# Side-chain chemistry at a minibinder interface with a bacterial methyltransferase

A site that mixes hydrophobic side chains with charged ones poses a chemical problem: a binder must cover nonpolar surface without stripping water from charges it cannot pair. Such a site on a bacterial type 11 methyltransferase was examined here with a helical minibinder of 63 residues. All structures and binding outcomes were computed, and none was tested by experiment.

Target sequence: MGAPDKNSDFDEAYRSGIGHLMWTDVRVPAELKTLIQETSPENALELGCGIGLFSDYFARQGVRMTSVDFSAVAIQKARDRVRENYPSPDFHVGDVTHLDGIAGPFDVSFDVGCFHCLDLPGQLKYASEVSRLLKPGGTHLIWAMDNSPRDMEMSPAVIAKVFGQHFELVSAEKKRRRFVRSHWYRLLKNHI

Starting binder sequence: EKPLTDEEARKKFIELMAKIMAKDEDSPEMQELLKEMMKFLRHVAKQGNYIYVKLFTAYLFSQ

Computed backbone of the complex, before any changes:
């Protein structure tokens, strides 16, 4: 059972000033900008979108976005954001390990800090859902901390093993974010 | 380990974040603070609470 992600608890975290510290200066990582530039996607899927800041960036670039997060409060905030000169991403409250209500295919998909929260059974279900939803030859991009919040080390070997049936791990690029060690993992869905 | 209430978790996260934000990223104290933050994040995640992982991730991408 996941945490009760009640509106009041999430709102209270925001009201206490945590949101002011965390949300006002979030920057789009270069790796997401490069994903758009290299693949020129018509549509994309974000897993674990939170309040949708990176999804909004893709939408501003003309990408048709589908965006999923477990938190109903985060999704409501994402939906309520005023948008000028671009269509809103299609935001869904959902479990990234069971995306039955989402239809593909997507040209690309990406995940910033969602996958590393899953245990091994969840990781395997996540990989199956992304495989189903991503077009053959499509790219799935993951950012994950090396020291998993779920008490698991994240490594290229773990990613390759979890995704290996339907994906090739084409790069695992070390990246320090402030004082935290992490990687960007680039996965390519097999053509067959 | 004893579960944290929602209020205790919020207070602990704020305390850890304030300490982290007050230090240079390359300081020797920062690695101990990261260990404390990761211990906290794992503890609340075992309770099913992933809010603070998301908030910490947002901090890592802020500037």
């Amino acid at each position: 059972m996941g945490a009760p992600d009640k509106n009041s608890d999430f709102d209270e975290a925001y009201r206490s000033g945590i949101g002011h510290l965390m949300w006002t200066d979030v920057r789009v990582p270069a790796e997401l900008k490069t994903l758009i530039q290299e693949t020129s996607p018509e549509n994309a899927l974000e897993l674990g979108c939170g309040i949708g800041l990176f999804s909004d960036y893709f939408a501003r670039q003309g990408v048709r976005m589908t965006s999923v997060d477990f938190s109903a409060v985060a999704i409501q905030k994402a939906r309520d954001r005023v948008r000028e000169n671009y269509p809103s991403p299609d935001f869904h409250v959902g479990d990234v390990t069971h995306l039955d209500g989402i239809a593909g295919p997507f040209d690309v998909s990406f995940d910033v800090g969602c996958f590393h929260c899953l245990d091994l059974p969840g990781q395997l279900k996540y990989a199956s859902e992304v495989s189903r939803l991503l077009k053959p030859g499509g790219t799935h991009l993951i950012w994950a901390m090396d020291n998993s919040p779920r008490d698991m080390e994240m490594s290229p070997a773990v990613i390759a093993k979890v995704f290996g049936q339907h994906f090739e791990l084409v790069s695992a690029e070390k990246k320090r974010r402030r004082f935290v060690r992490s990687h960007w993992y680039r996965l390519l869905k097999n053509h067959i | 380990e004893k579960p944290l209430t929602d209020e205790e978790a919020r207070k602990k996260f704020i305390e850890l974040m304030a300490k982290i934000m007050a230090k240079d990223e390359d300081s020797p104290e920062m690695q101990e603070l990261l260990k404390e933050m990761m211990k906290f994040l794992r503890h609340v995640a075992k309770q099913g609470n992933y809010i603070y992982v998301k908030l910490f991730t947002a901090y890592l991408f802020s500037q």

Each variant was made from, and compared with, the best design so far, termed the incumbent. Changes always refer to binder residues.

## 1. E25→D/Q63→N

Binder E25, in a loop, formed a salt bridge with target R178, while the terminal Q63 shared a backbone hydrogen bond with target D25. The variant shortening both was predicted to bind much like the incumbent and was set aside. Binder D25 still touched target R178 without the bridge, and N63 hydrogen-bonded to target R27, so losses and gains may have balanced.

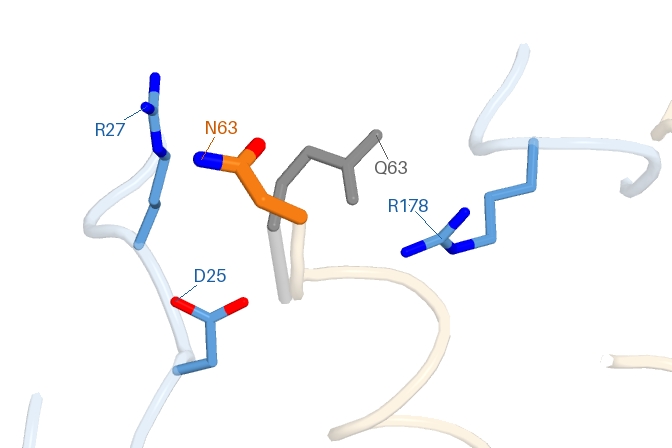
Q63→N near target D25, R27 and R178, with the old side chain gray, the new one orange and target residues blue. Only one of the repeated predictions is pictured each time, with dashes for its possible hydrogen bonds; the discussion ignores those that don't recur across predictions.

## 2. F61→I

Binder F61, in helix 3, lay among target P29, F54, V112, W143, R177 and W184, its backbone hydrogen-bonded to that of target R27. When isoleucine was introduced, predicted binding weakened. I61 kept only target P29, V112 and W143, suggesting that a short, branched side chain underfilled the pocket.

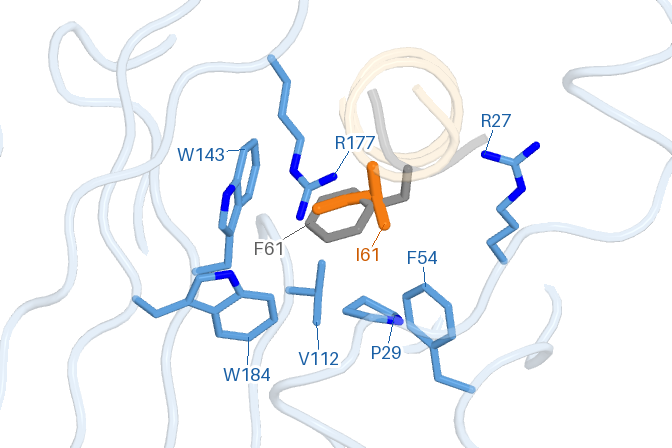
F61→I among target P29, F54, V112, W143 and W184.

## 3. I14→W

In helix 1, binder I14 rested against target I18. The change to tryptophan was computed to be affinity-neutral and was not kept. W14 additionally reached target G19 and M22, but binder M38 lost target P149, possibly offsetting the gain.

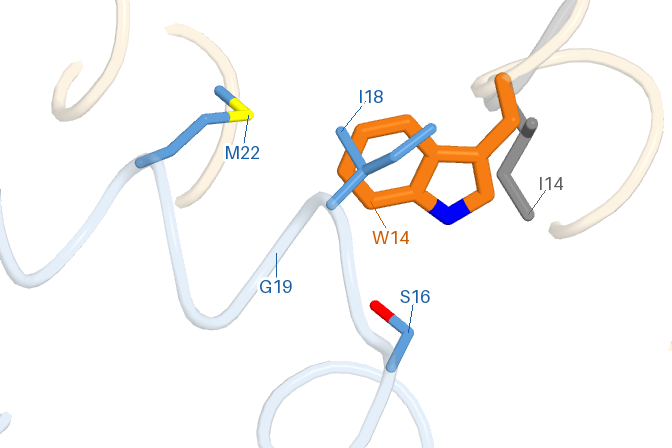
I14→W beside target I18, G19 and M22.

## 4. Y59→H/S62→K

Binder Y59, in helix 3, touched target M22 and R178, and S62, just beyond the helix, touched target D25; both hydrogen-bonded to target R178. The paired change was predicted to destabilize the complex. H59 retained only target M22, while K62 bonded to target L21 and T24. Releasing target R178 was a plausible cause, although neither change could be blamed alone.

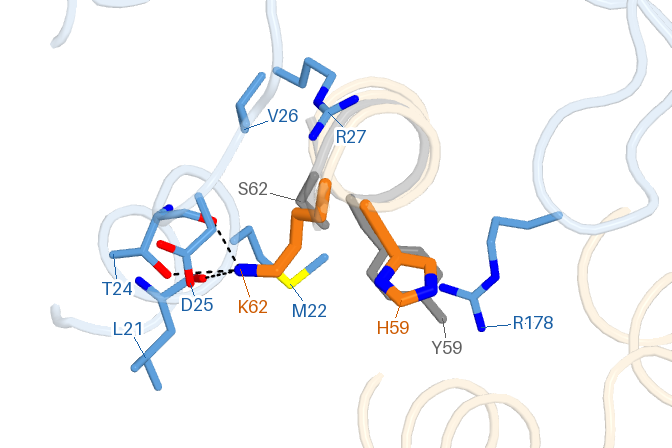
Y59→H/S62→K with target L21, M22, T24 and R178.

## 5. A45→L

Binder A45, in helix 2, only grazed target R150. With leucine in place, modelled binding was stronger than for the incumbent, and the change was carried forward. L45 settled against target P149, probably burying proline surface beyond the reach of a methyl group.

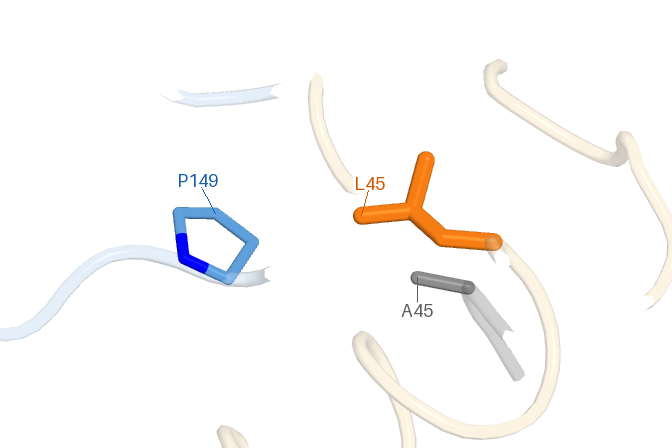
A45→L next to target P149.

## 6. E25→D/K54→S

Both binder residues formed salt bridges, loop E25 with target R178 and helix 3 K54 with target D69. Following the changes, predicted binding was enhanced, and this variant became the incumbent. Binder D25 kept its bridge and added target F179, S54 only brushed target G50, and binder Q31 gained a hydrogen bond to the backbone of target F179. The lysine may have cost more to desolvate than its bridge repaid, but neither change was tested alone.

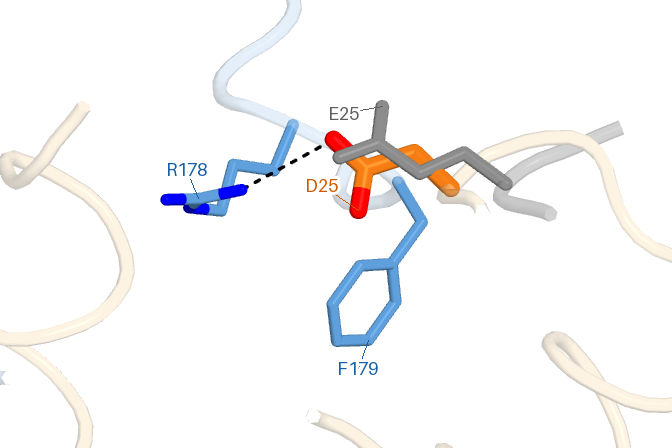
E25→D beside target R178 and F179.

## 7. G48→L/S62→Y

Binder G48, in a loop, skimmed target F70, while S62 touched target D25 and V26 and hydrogen-bonded to target R178. This variant was predicted to be a weaker binder than the incumbent. L48 found no lasting partner, Y62 kept only the backbone bond to target R178, and binder D25 lost its salt bridge. A looser hold on that arginine, or lost glycine flexibility, could have been responsible.

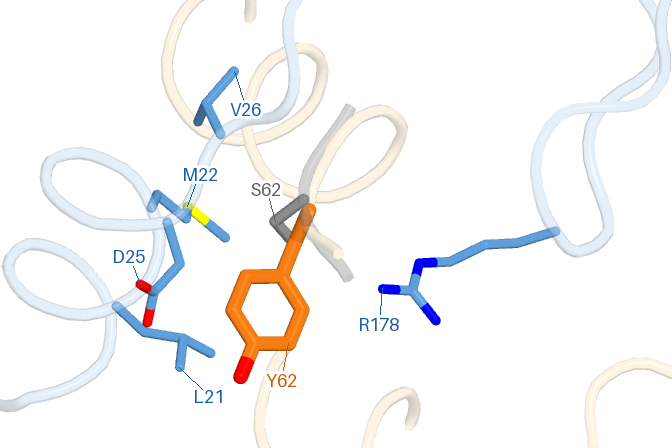
S62→Y with target L21, D25, V26 and R178.

## 8. V53→Y

Binder V53, in helix 3, sat against target C117. Introducing tyrosine greatly weakened computed binding. Y53 touched target P149 as well as C117, and polar contacts appeared elsewhere, so the contacts did not explain the loss. The ring may have been too bulky for this space.

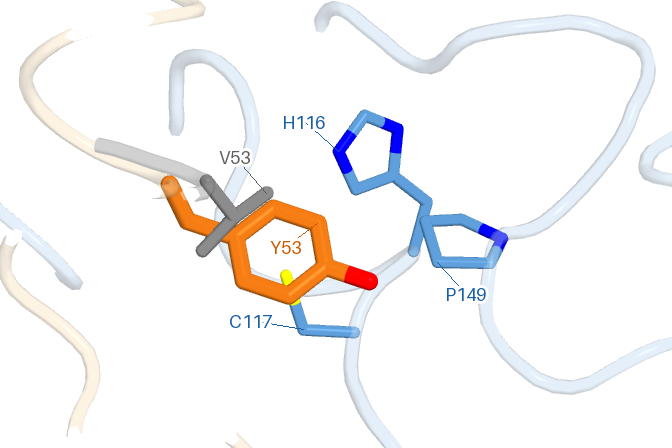
V53→Y near target H116, C117 and P149.

## 9. F61→L

Binder F61 occupied the pocket lined by target F54, W143 and W184. Its replacement by leucine was predicted to be strongly affinity-reducing. L61 lost target W184 and the backbone bond to target R27, while binder Q31 and F56 parted from target F179. Hydrophobicity alone apparently could not substitute for the broad, flat ring.

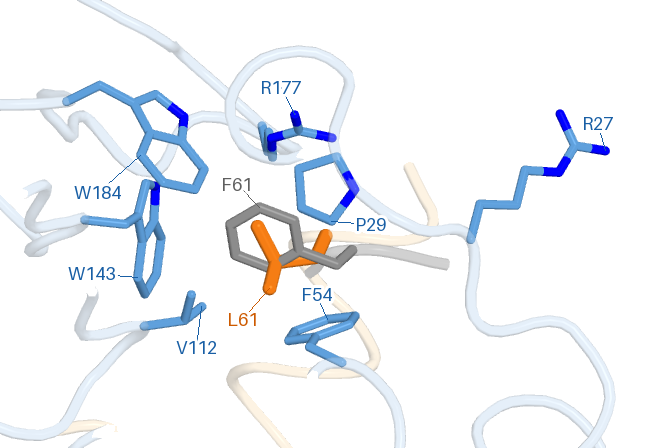
F61→L among target R27, F54, W143, R177 and W184.

## 10. V53→A

Alanine replaced binder V53, the helix 3 neighbour of target C117. The change stabilized the modelled complex and was adopted. A53 made only marginal contact with target C117. Together with the tyrosine result, this suggested a cramped position where a small residue let the helix seat more comfortably.

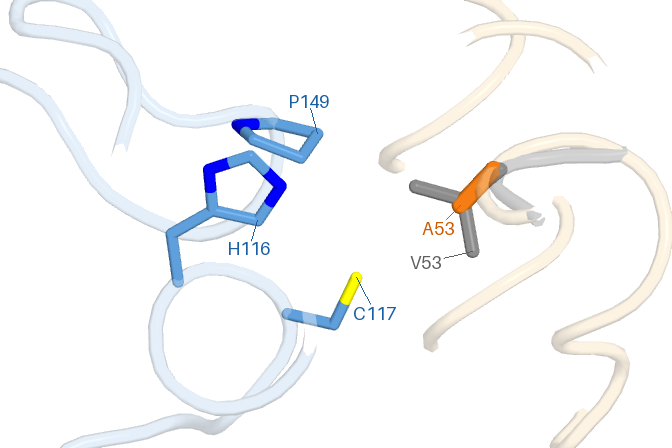
V53→A near target H116, C117 and P149.

## 11. I14→T/Y59→W

Binder I14 contacted target I18, and Y59 lay against target M22, R178 and F179. With both changes in place, binding was expected to be weaker than for the incumbent. T14 scarcely reached target I18, and binder W59, I20 and D25 all lacked contact with target F179. Reduced nonpolar burial at either location could have accounted for the result.

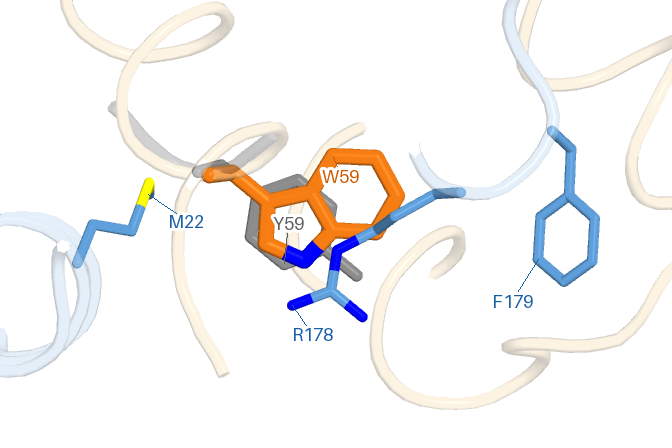
Y59→W with target M22, R178 and F179.

## 12. D6→N/G48→A

Binder D6, in helix 1, lay against the like-charged target D9, and G48 lightly met target F70. Following the changes, predicted binding was essentially unaltered, and the incumbent stood. N6 had no persistent contact and A48 rested on target F70, while binder Y59 and L60 left target F179. Any relief of repulsion was perhaps small or offset.

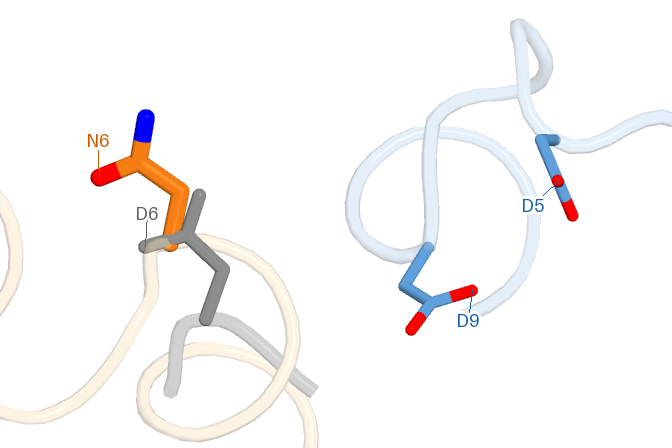
D6→N near target D5 and D9.

## 13. G48→E/A58→I

Both binder residues made only glancing contacts, G48 with target F70 and A58, in helix 3, with target M22 and V26. The variant was about equal to the incumbent in computed binding and was not retained. E48 engaged nothing consistently, whereas I58 met target W23, suggesting room for bulk without evident reward.

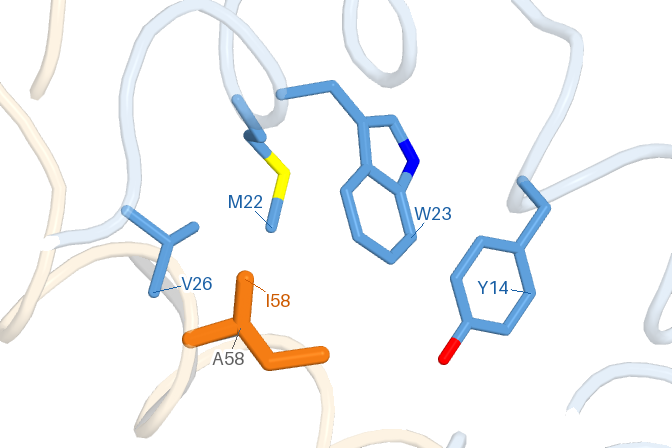
A58→I among target Y14, M22, W23 and V26.

## 14. F61→Q

Glutamine replaced binder F61, whose ring contacted the largely nonpolar cluster around target V112 and W143. Predicted binding was greatly weakened. Q61 hydrogen-bonded to target R177 but lost target P29, W184 and the R27 backbone bond. The amide probably filled the pocket poorly and was costly to remove from water.

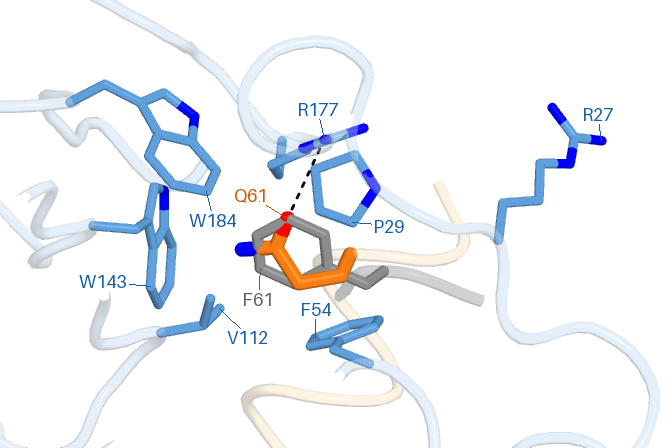
F61→Q among target P29, V112, W143, R177 and W184.

## 15. L55→V/F61→M

In helix 3, binder L55 leaned on target W23, and F61 filled its pocket. The pair of changes was computed to be affinity-reducing. V55 had no stable contact, and M61 lost target P29, W184 and the R27 bond. These losses resembled those of other replacements at position 61, although the valine may also have contributed.

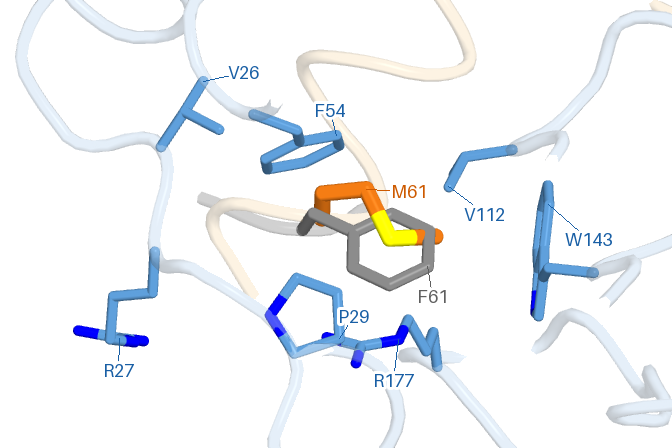
F61→M with target R27, P29, F54, V112 and W143.

## 16. I51→L

Binder I51, early in helix 3, lay at the fringe of target D9 and S71. Leucine left the predicted stability of the complex about unchanged and was not adopted. L51 reached target F10, but this apparently peripheral position discriminated little between the isomers.

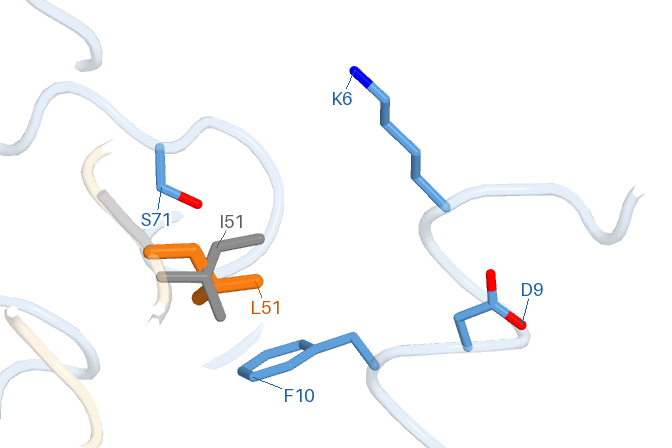
I51→L near target D9, F10 and S71.

## 17. R42→L

Binder R42, in helix 2, lay against target P149. With leucine in place, modelled binding was about the same, and the incumbent remained. L42 touched target R150 instead, suggesting that the positive charge was dispensable in this background.

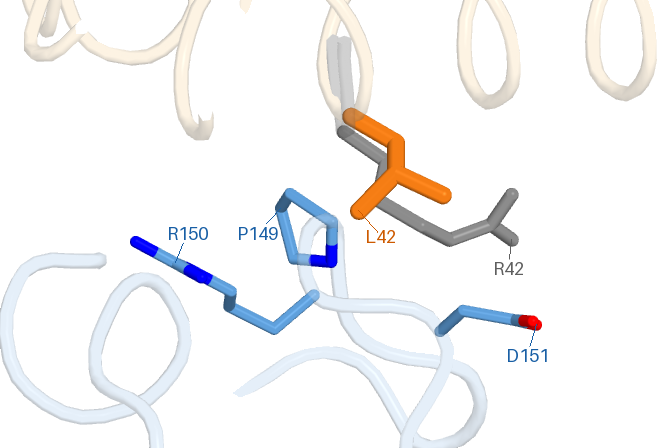
R42→L beside target P149, R150 and D151.

## 18. L45→K

In the incumbent, binder L45 contacted target C117, P149 and R150, with a backbone hydrogen bond to the last. Following the change to lysine, predicted binding was sharply reduced. K45 retained only target C117, which binder Y50 no longer touched. A charged side chain seemed ill suited to a patch that had favored leucine over alanine.

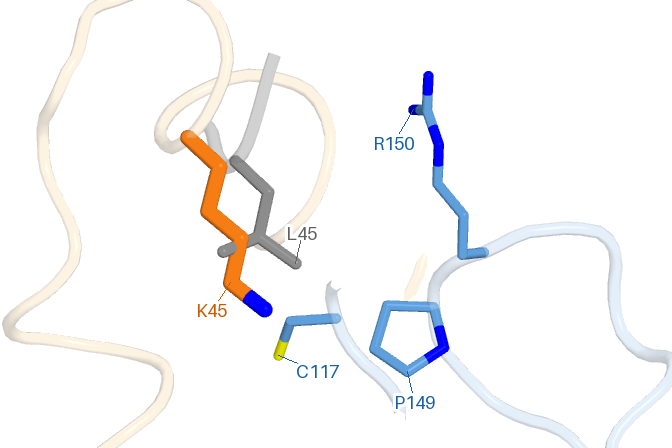
L45→K with target C117, P149 and R150.

## The resulting design and the preferences of the site

The best design carried E25→D/A45→L/V53→A/K54→S. Its interface was modelled with confidence, and it was predicted to bind far better than the start.

Final binder sequence: EKPLTDEEARKKFIELMAKIMAKDDDSPEMQELLKEMMKFLRHVLKQGNYIYASLFTAYLFSQ

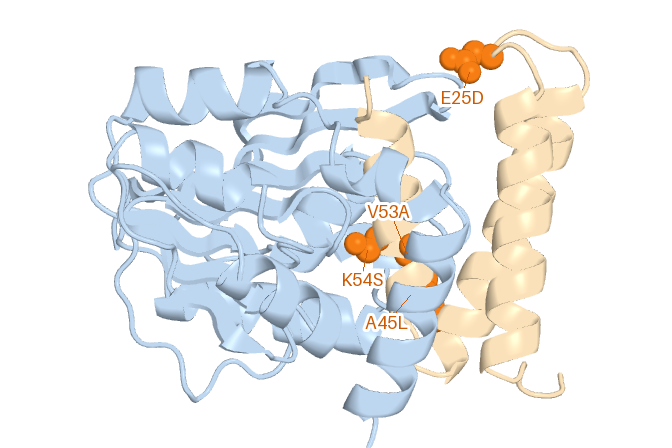
The final complex, with the target pale blue, the binder pale orange and side chains differing from the start as orange spheres.

The predictions favored an interface built on helix 3, with binder F61 filling the pocket around target F54, W143 and W184, supported by leucine at binder position 45 against target P149. They favored a small residue at position 53 and, as a pair, aspartate at 25 and serine at 54. They also favored retaining binder Y59 and S62 against target R178, although these were only altered alongside other changes. Binder positions 6, 42, 51 and 58 appeared tolerant of the replacements tried.

The predictions disfavored aliphatic or polar substitutes for binder F61, lysine at position 45 and a bulky ring at 53. Weaker variants also often lost contact with target R178 or F179, while added contacts alone did not guarantee improvement. What the models rewarded was a side chain matched in size and polarity to its part of the site.